Reading an antibody interface with a DUF1858 protein, step by step

The target is a DUF1858 domain-containing protein from Bacilli: MDNVIDFTVPVFKVLEKFPEIKPLLVKAGFKPLTDPKMLNSVGRLVSLNQGAKKINVKPNDLAKQLEWNGYEVKGVTEA

The starting antibody Fv, numbered sequentially along each chain: VH: QVQLVQSGAEVKKPGASVKVSCKAFGYTFTNYNIHWVRQAPGQGLEWVGWIRPKSGLTNYAQKFQGRVTMTRDTSISTAYMELSRLRSDDTAVYYCARATGRLNIIGIWGQGTMVTVSS VL: DIQMTQSPSSVSASVGDRVTIACRASESIGTFLNWYQQRPGKAPQLLIYAASNLQSGVPSRFSGSGSGTDFTLTINSLQPEDFATYYCQQNFVPPYTFGGGTKLEIK

Computed backbone of the complex, before any changes:
């Protein structure tokens, strides 16, 4: 129900709503999220789509991992 | 009352297939994921996979990939697990269980279905 | 796959005792750790989710703690109905592996 992750909004906002997925994102390659300074700065400016591309992670691959953990996703950009 | 009711016990020969059903009661079937977990006699719990009834999306443990198929019929609030090319070490109780959408936390279990594979 | 190791594999205790069961993950799983109770001949039941949250209807004598790789389930003031097997499970990444179980026997 309330489990839809929007890939077009800032990562900070995603983690504010779904703080529990932070370890999933780090496992998928979002290592900078382990630094609170990065989350509060860059994380307020970039979406999951944008962040995935910057770290050379396909947005669709990240979306699949979130879906496998029970979430729905929307706004995922094509590879 | 939220509950999951599974089909009855099955006896199969090696090489056959089995399809276990899991009917949901007392909640909106499409709002929750269904997991399948098995337990061989005297052994621990083994995760098989899950299905999201809303979309039909599935995730299977690699051990079962290629042999397991999870489906559902939303019109009758029923999930299914089919396991093919059965072997004796597939003998187990198979449970369906309801989980949350967030994090797939399993909270409500069916009564289990014993599947016995013997020659 | 993430391996989940439980210890001890069995424990004998008396009514009123405090019992602690350990679960270790082969890699960090944050707080993505659940505990289940299975009484003989019954389906498992959720006790604890997200490492430390008590499921609705579970007596307050049950508690969970830990994060990362090391987790514990604690039963304070053991009761006769607590005779069961206890399993931990990680739900961080599929496959959602279970620990091998801890059988609690009452003296």
């Amino acid at each position: 129900m309330d489990n839809v992750i929007d890939f077009t909004v800032p990562v900070f906002k995603v983690l504010e709503k779904f703080p529990e997925i932070k370890p999933l994102l780090v496992k998928a390659g979002f290592k900078p999220l382990t630094d609170p300074k990065m989350l509060n700065s860059v994380g307020r400016l970039v979406s999951l789509n944008q962040g995935a591309k910057k770290i050379n992670v396909k947005p669709n691959d990240l979306a699949k991992q979130l879906e496998w953990n029970g979430y729905e996703v929307k706004g995922v950009t094509e590879a | 009352q939220v509950q999951l009711v599974q089909s009855g016990a099955e006896v199969k020969k090696p090489g056959a297939s089995v399809k276990v059903s899991c009917k949901a009661f007392g909640y909106t079937f499409t709002n929750y994921n269904i997991h399948w977990v098995r337990q061989a006699p005297g052994q621990g719990l083994e995760w098989v996979g899950w299905i999201r009834p809303k979309s039909g999306l599935t995730n299977y443990a690699q051990k079962f990939q290629g042999r397991v198929t999870m489906t559902r019929d939303t019109s009758i609030s029923t999930a299914y697990m089919e396991l093919s090319r059965l072997r004796s070490d597939d003998t187990a109780v198979y449970y369906c269980a309801r989980a949350t959408g967030r994090l797939n936390i399993i909270g409500i279990w069916g009564q289990g279905t014993m599947v016995t594979v013997s020659s | 796959d993430i391996q989940m190791t439980q210890s001890p594999s069995s424990v004998s205790a008396s009514v009123g005792d405090r019992v602690t069961i350990a679960c270790r993950a082969s890699e960090s799983i944050g707080t993505f750790l659940n505990w289940y109770q299975q009484r003989p001949g019954k389906a498992p039941q959720l006790l604890i989710y997200a490492a430390s949250n008590l499921q609705s209807g579970v007596p307050s004598r049950f508690s969970g703690s830990g994060s990362g790789t090391d987790f514990t389930l604690t039963i304070n003031s053991l009761q006769p109905e607590d005779f069961a097997t206890y399993y931990c499970q990680q739900n961080f990444v599929p496959p959602y592996t279970f620990g091998g179980g801890t059988k609690l026997e009452i003296k």

Nothing here is measured: all structures and effects on binding are a model's predictions.

Step 1. VH L103 rests against target E20 and shares a backbone hydrogen bond with target N69. What does VH L103G do?

Result: Predicted binding is about unchanged, and the start remains the working design. The variant cannot be placed reliably, so its contacts offer no explanation.

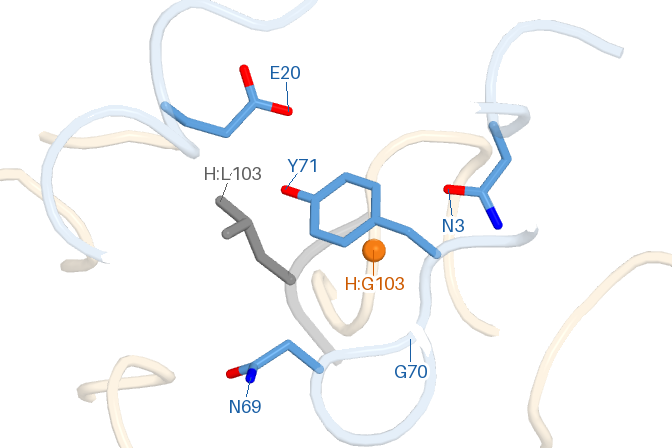
VH L103G near target E20 and N69, with the old side chain gray, the new one orange and target residues blue. Each close-up shows one of several predicted models, with close polar atoms joined by dashes; the description keeps to bonds found in a majority of the models.

Step 2. VH R102 forms a salt bridge with target E20, hydrogen-bonds to the K17 backbone and lies against N3, F18 and Y71. VL E27 grazes target K27. How does VH R102H + VL E27R fare?

Result: It underperforms in silico and is dropped. Its pose is uncertain, but histidine, shorter and mostly neutral, may be unable to keep the salt bridge. The VL substitution could also contribute.

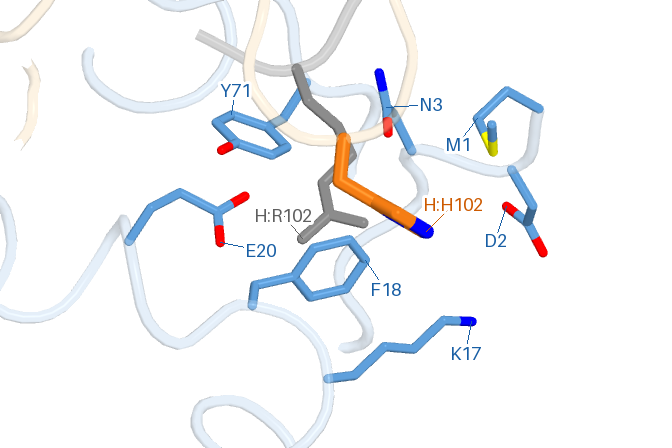
VH R102H among target K17, F18, E20 and Y71.

Step 3. VH N31 touches target M1, while VH N104 contacts target N69 and hydrogen-bonds to the W68 backbone. What follows from VH N31V + VH N104H?

Result: The pair is predicted to bind worse and is set aside. No dependable structure emerges. A ring may fit poorly where asparagine meets the target backbone, though neither substitution is tested alone.

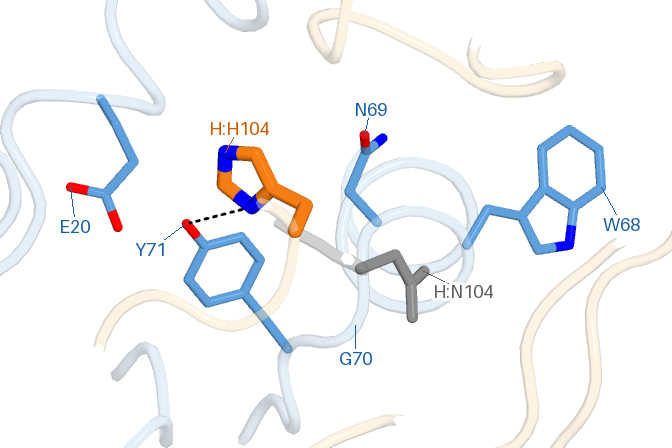
VH N104H beside target W68, N69 and G70.

Step 4. VL G30, in CDR-L1, has no lasting contact with the target. What is the effect of VL G30A?

Result: It is predicted to boost binding and enters the working design. The added methyl group meets target P23, probably extending the nonpolar patch that VL F32 and VL F92 form over the target's helical P23 and L24.

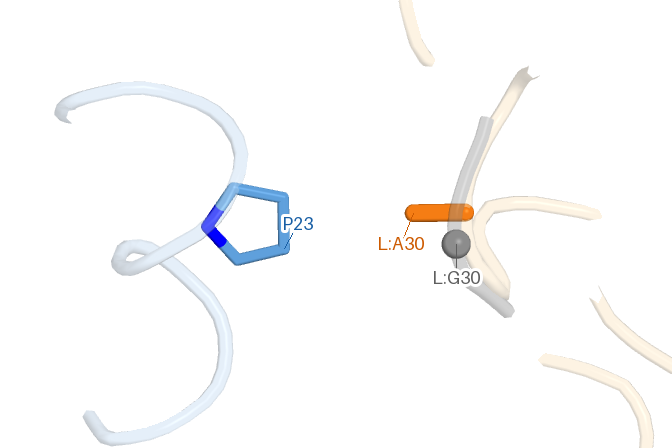
VL G30A next to target P23.

Step 5. VH N31 lies against target M1, and VL T31 makes no consistent contact. What happens with VH N31D + VL T31G?

Result: Computed binding holds level, and neither is kept. VH D31 only brushes target M1 and VL G31 stays unengaged, suggesting that these side chains matter little.

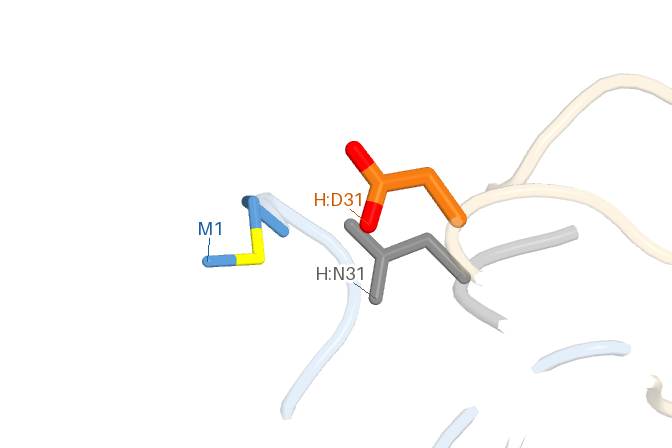
VH N31D next to target M1.

Step 6. VL aside, CDR-H2 contains VH L57, which has no regular partner on the target. How does VH L57K compare?

Result: It performs about the same in silico and is not adopted. The lysine does form a salt bridge with target E67, but the cost of pulling both charges from water may cancel the benefit.

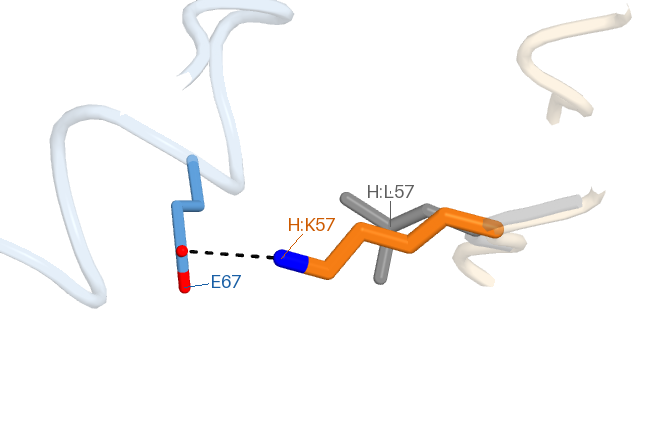
VH L57K near target E67, with the old binder laid onto the new pose.

Step 7. VH N59 skims target W68. VH N104 now sits against target N69 and G70, with a backbone hydrogen bond to N69. What does VH N59L + VH N104R do?

Result: It is predicted to bind far worse and is discarded. The pose is unreliable, but both variants replacing VH N104 have lost ground, hinting that this site has little room for larger side chains.

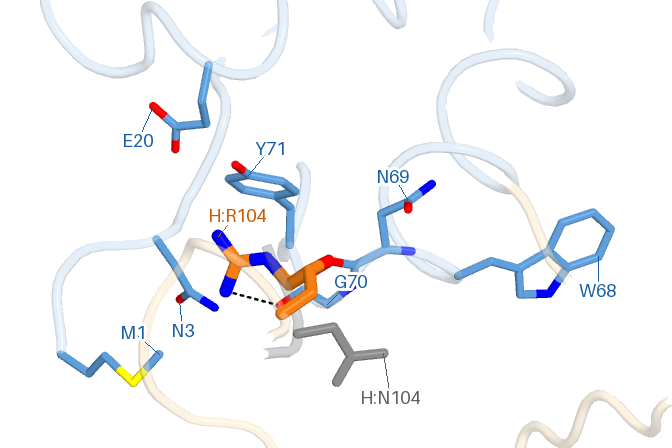
VH N104R among target W68, N69, G70 and Y71.

Step 8. VH N59 lightly contacts target W68, while VH R102 bridges to target E20 and reaches N3, K17, F18 and Y71. What about VH N59L + VH R102K?

Result: Predicted binding is comparable, so the working design stands. VH L59 settles against target W68, and VH K102 keeps the hydrogen bond to target K17 and touches E20. A long, positive side chain seems adequate, unless the leucine masks a loss. Tolerance of VH N59L here also points toward VH N104R as the trouble in step 7.

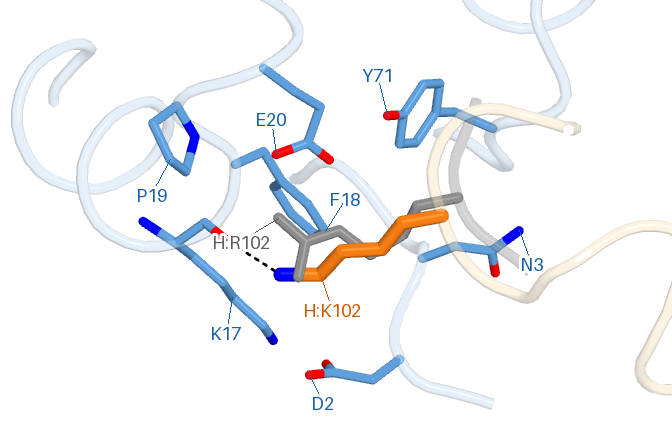
VH R102K beside target K17, F18 and E20.

Step 9. VH R52 hydrogen-bonds to the backbone of target E67 and Y71 and forms a salt bridge with E72. How does VH R52F fare?

Result: It is predicted to diminish binding and is rejected. Phenylalanine scarcely reaches target E67, and the hydrogen bonds from VH R102 to target K17 and VL Y96 to target W68 disappear. New contacts, VH N33 with target W68 and VH R102 against target E20, apparently cannot compensate for a ring that offers neither charge nor hydrogen-bond donors.

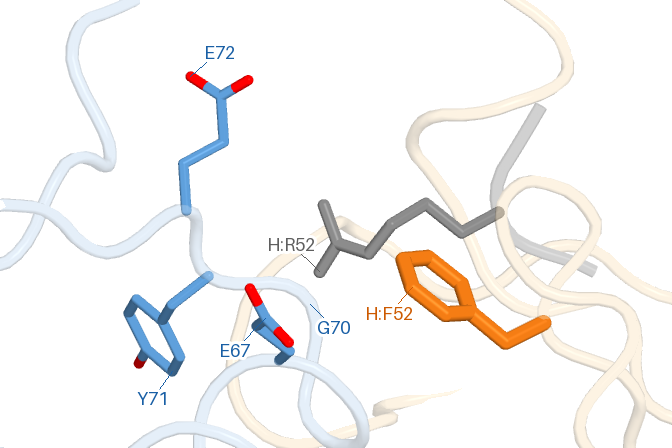
VH R52F among target E67, G70, Y71 and E72.

Step 10. VH R102 pairs with target E20, and VL V93 leans on target K27. What comes of VH R102D + VL V93Y?

Result: The variant underperforms badly in silico and is dropped. Its placement is uncertain. Aspartate is short and would probably repel target E20, although the bulky tyrosine may share responsibility.

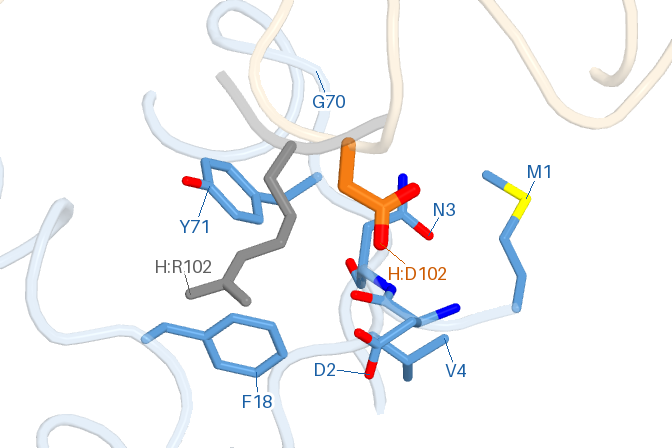
VH R102D near target N3, F18 and Y71, with the variant laid onto the earlier design's pose.

Step 11. VH G101, in CDR-H3, just brushes target N3 and G70, while VL V93 contacts target K27. What does VH G101P + VL V93Q do?

Result: It is predicted to bind far better, and both substitutions are carried forward. VH P101 nestles against target M1 and N3, VL Q93 hydrogen-bonds to target K27, and the VL F92 backbone gains a hydrogen bond to target N69. Proline may both add contact surface and stiffen the loop, but this step cannot apportion the credit.

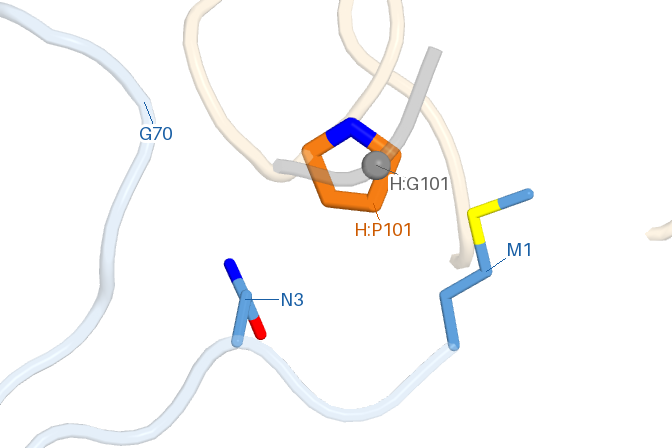
VH G101P beside target M1, N3 and G70.

Step 12. VH G107 makes no persistent contact, and VL Y96 hydrogen-bonds to the backbone of target W68. How does VH G107E + VL Y96T compare?

Result: It outperforms the working design in silico and replaces it. VL T96 lies against target W68, while VH E107 finds no stable partner. VH W50 gains contact with target E67, and the backbones of VH P101 and VH L103 hydrogen-bond to target N3 and Y71, respectively. VH Y32 loses target M1, and VL F92 its bond to target N69. A smaller residue at VL 96 may let the loops resettle, though an indirect effect of the glutamate is also possible.

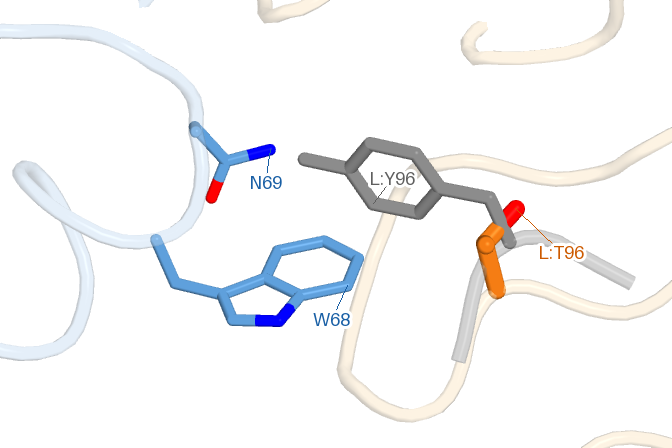
VL Y96T beside target W68 and N69.

Step 13. VL Q93 hydrogen-bonds to target K27. What happens with VL Q93I?

Result: Modelled binding hardly moves, and glutamine stays. Isoleucine only grazes target K27 and W68, so the hydrogen bond looks dispensable. This suggests, without proving, that proline supplies most of the gain in step 11.

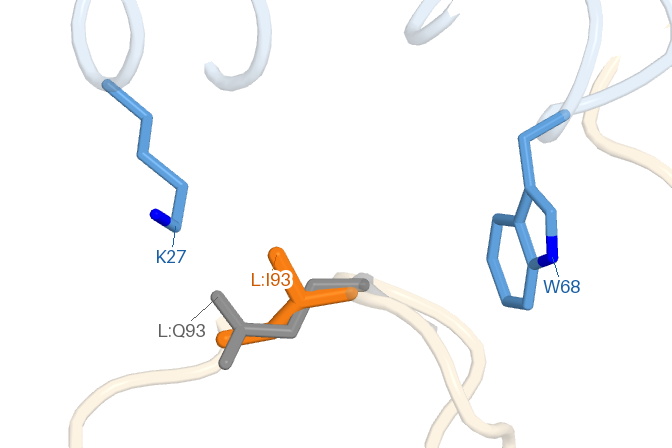
VL Q93I near target K27 and W68.

Step 14. VL T96 rests on target W68. What is the effect of VL T96L?

Result: The two are predicted to bind alike, and threonine is retained. Leucine also contacts target W68, implying that the hydroxyl group is unnecessary there.

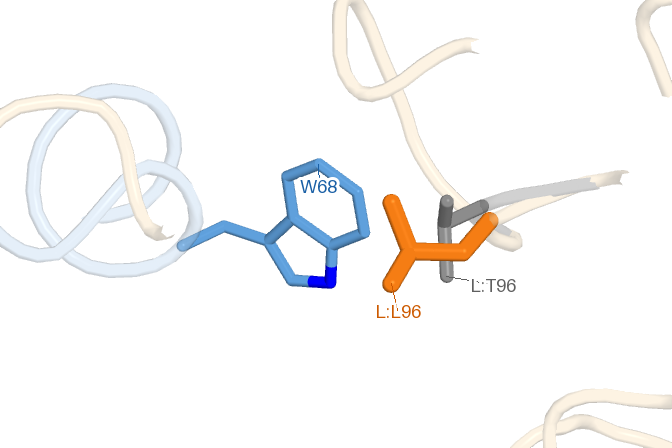
VL T96L next to target W68.

Step 15. VH R102 engages target K17, F18, E20 and Y71, and the VL N91 backbone hydrogen-bonds to target N69. How does VH R102I + VL N91H fare?

Result: The pair is predicted to diminish binding and is not kept. Isoleucine touches target F18, E20 and Y71 but makes neither the salt bridge nor the K17 hydrogen bond. VL H91 merely skims target W68 and N69, VH K54 loses its close fit with target E72, and VH L103 its bond to target Y71. Lost polar contacts are the likely cause, and either substitution could be responsible.

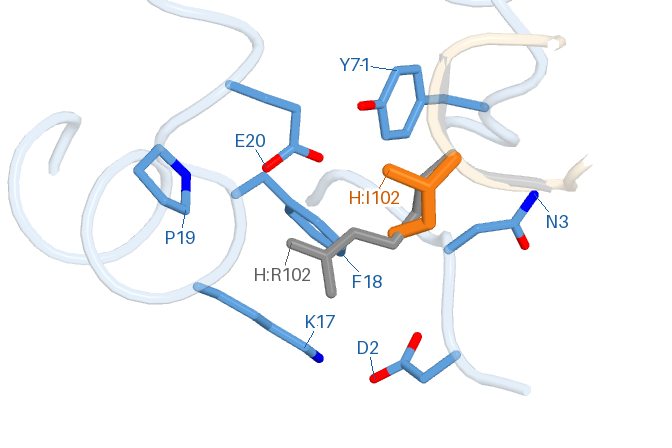
VH R102I among target K17, F18, E20 and Y71.

The best design carries VH G101P + VH G107E + VL G30A + VL V93Q + VL Y96T and is predicted to bind far better than the start: VH: QVQLVQSGAEVKKPGASVKVSCKAFGYTFTNYNIHWVRQAPGQGLEWVGWIRPKSGLTNYAQKFQGRVTMTRDTSISTAYMELSRLRSDDTAVYYCARATPRLNIIEIWGQGTMVTVSS VL: DIQMTQSPSSVSASVGDRVTIACRASESIATFLNWYQQRPGKAPQLLIYAASNLQSGVPSRFSGSGSGTDFTLTINSLQPEDFATYYCQQNFQPPTTFGGGTKLEIK

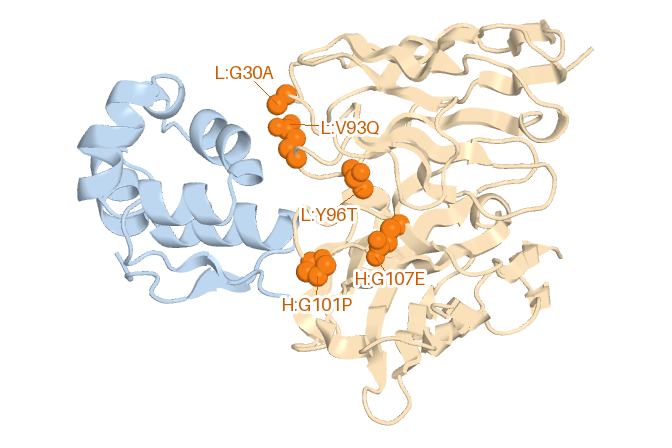
The final complex, with the target pale blue, the binder pale orange and side chains that differ from the start as orange spheres.

Against this target, the predictions favor a polar core with nonpolar contacts around it. VH 52 suits arginine, which donates hydrogen bonds to the target backbone at E67, G70 and Y71, beside the salt bridge from VH K54 to target E72. In CDR-H3, they favor proline at VH 101, a long positive side chain at VH 102 facing target K17 and E20, and a compact asparagine at VH 104, though all three readings rest on paired substitutions. VL A30, VL F32 and VL F92 cover the target's P23 and L24 patch, while VH W50, VL P94 and a modestly sized residue at VL 96 surround target W68. VL 93 accepts glutamine or isoleucine, and an extra salt bridge from VH 57 brings no predicted gain. The choices to avoid appear to be a nonpolar ring at VH 52, neutral or especially acidic residues at VH 102, and extra bulk at VH 104.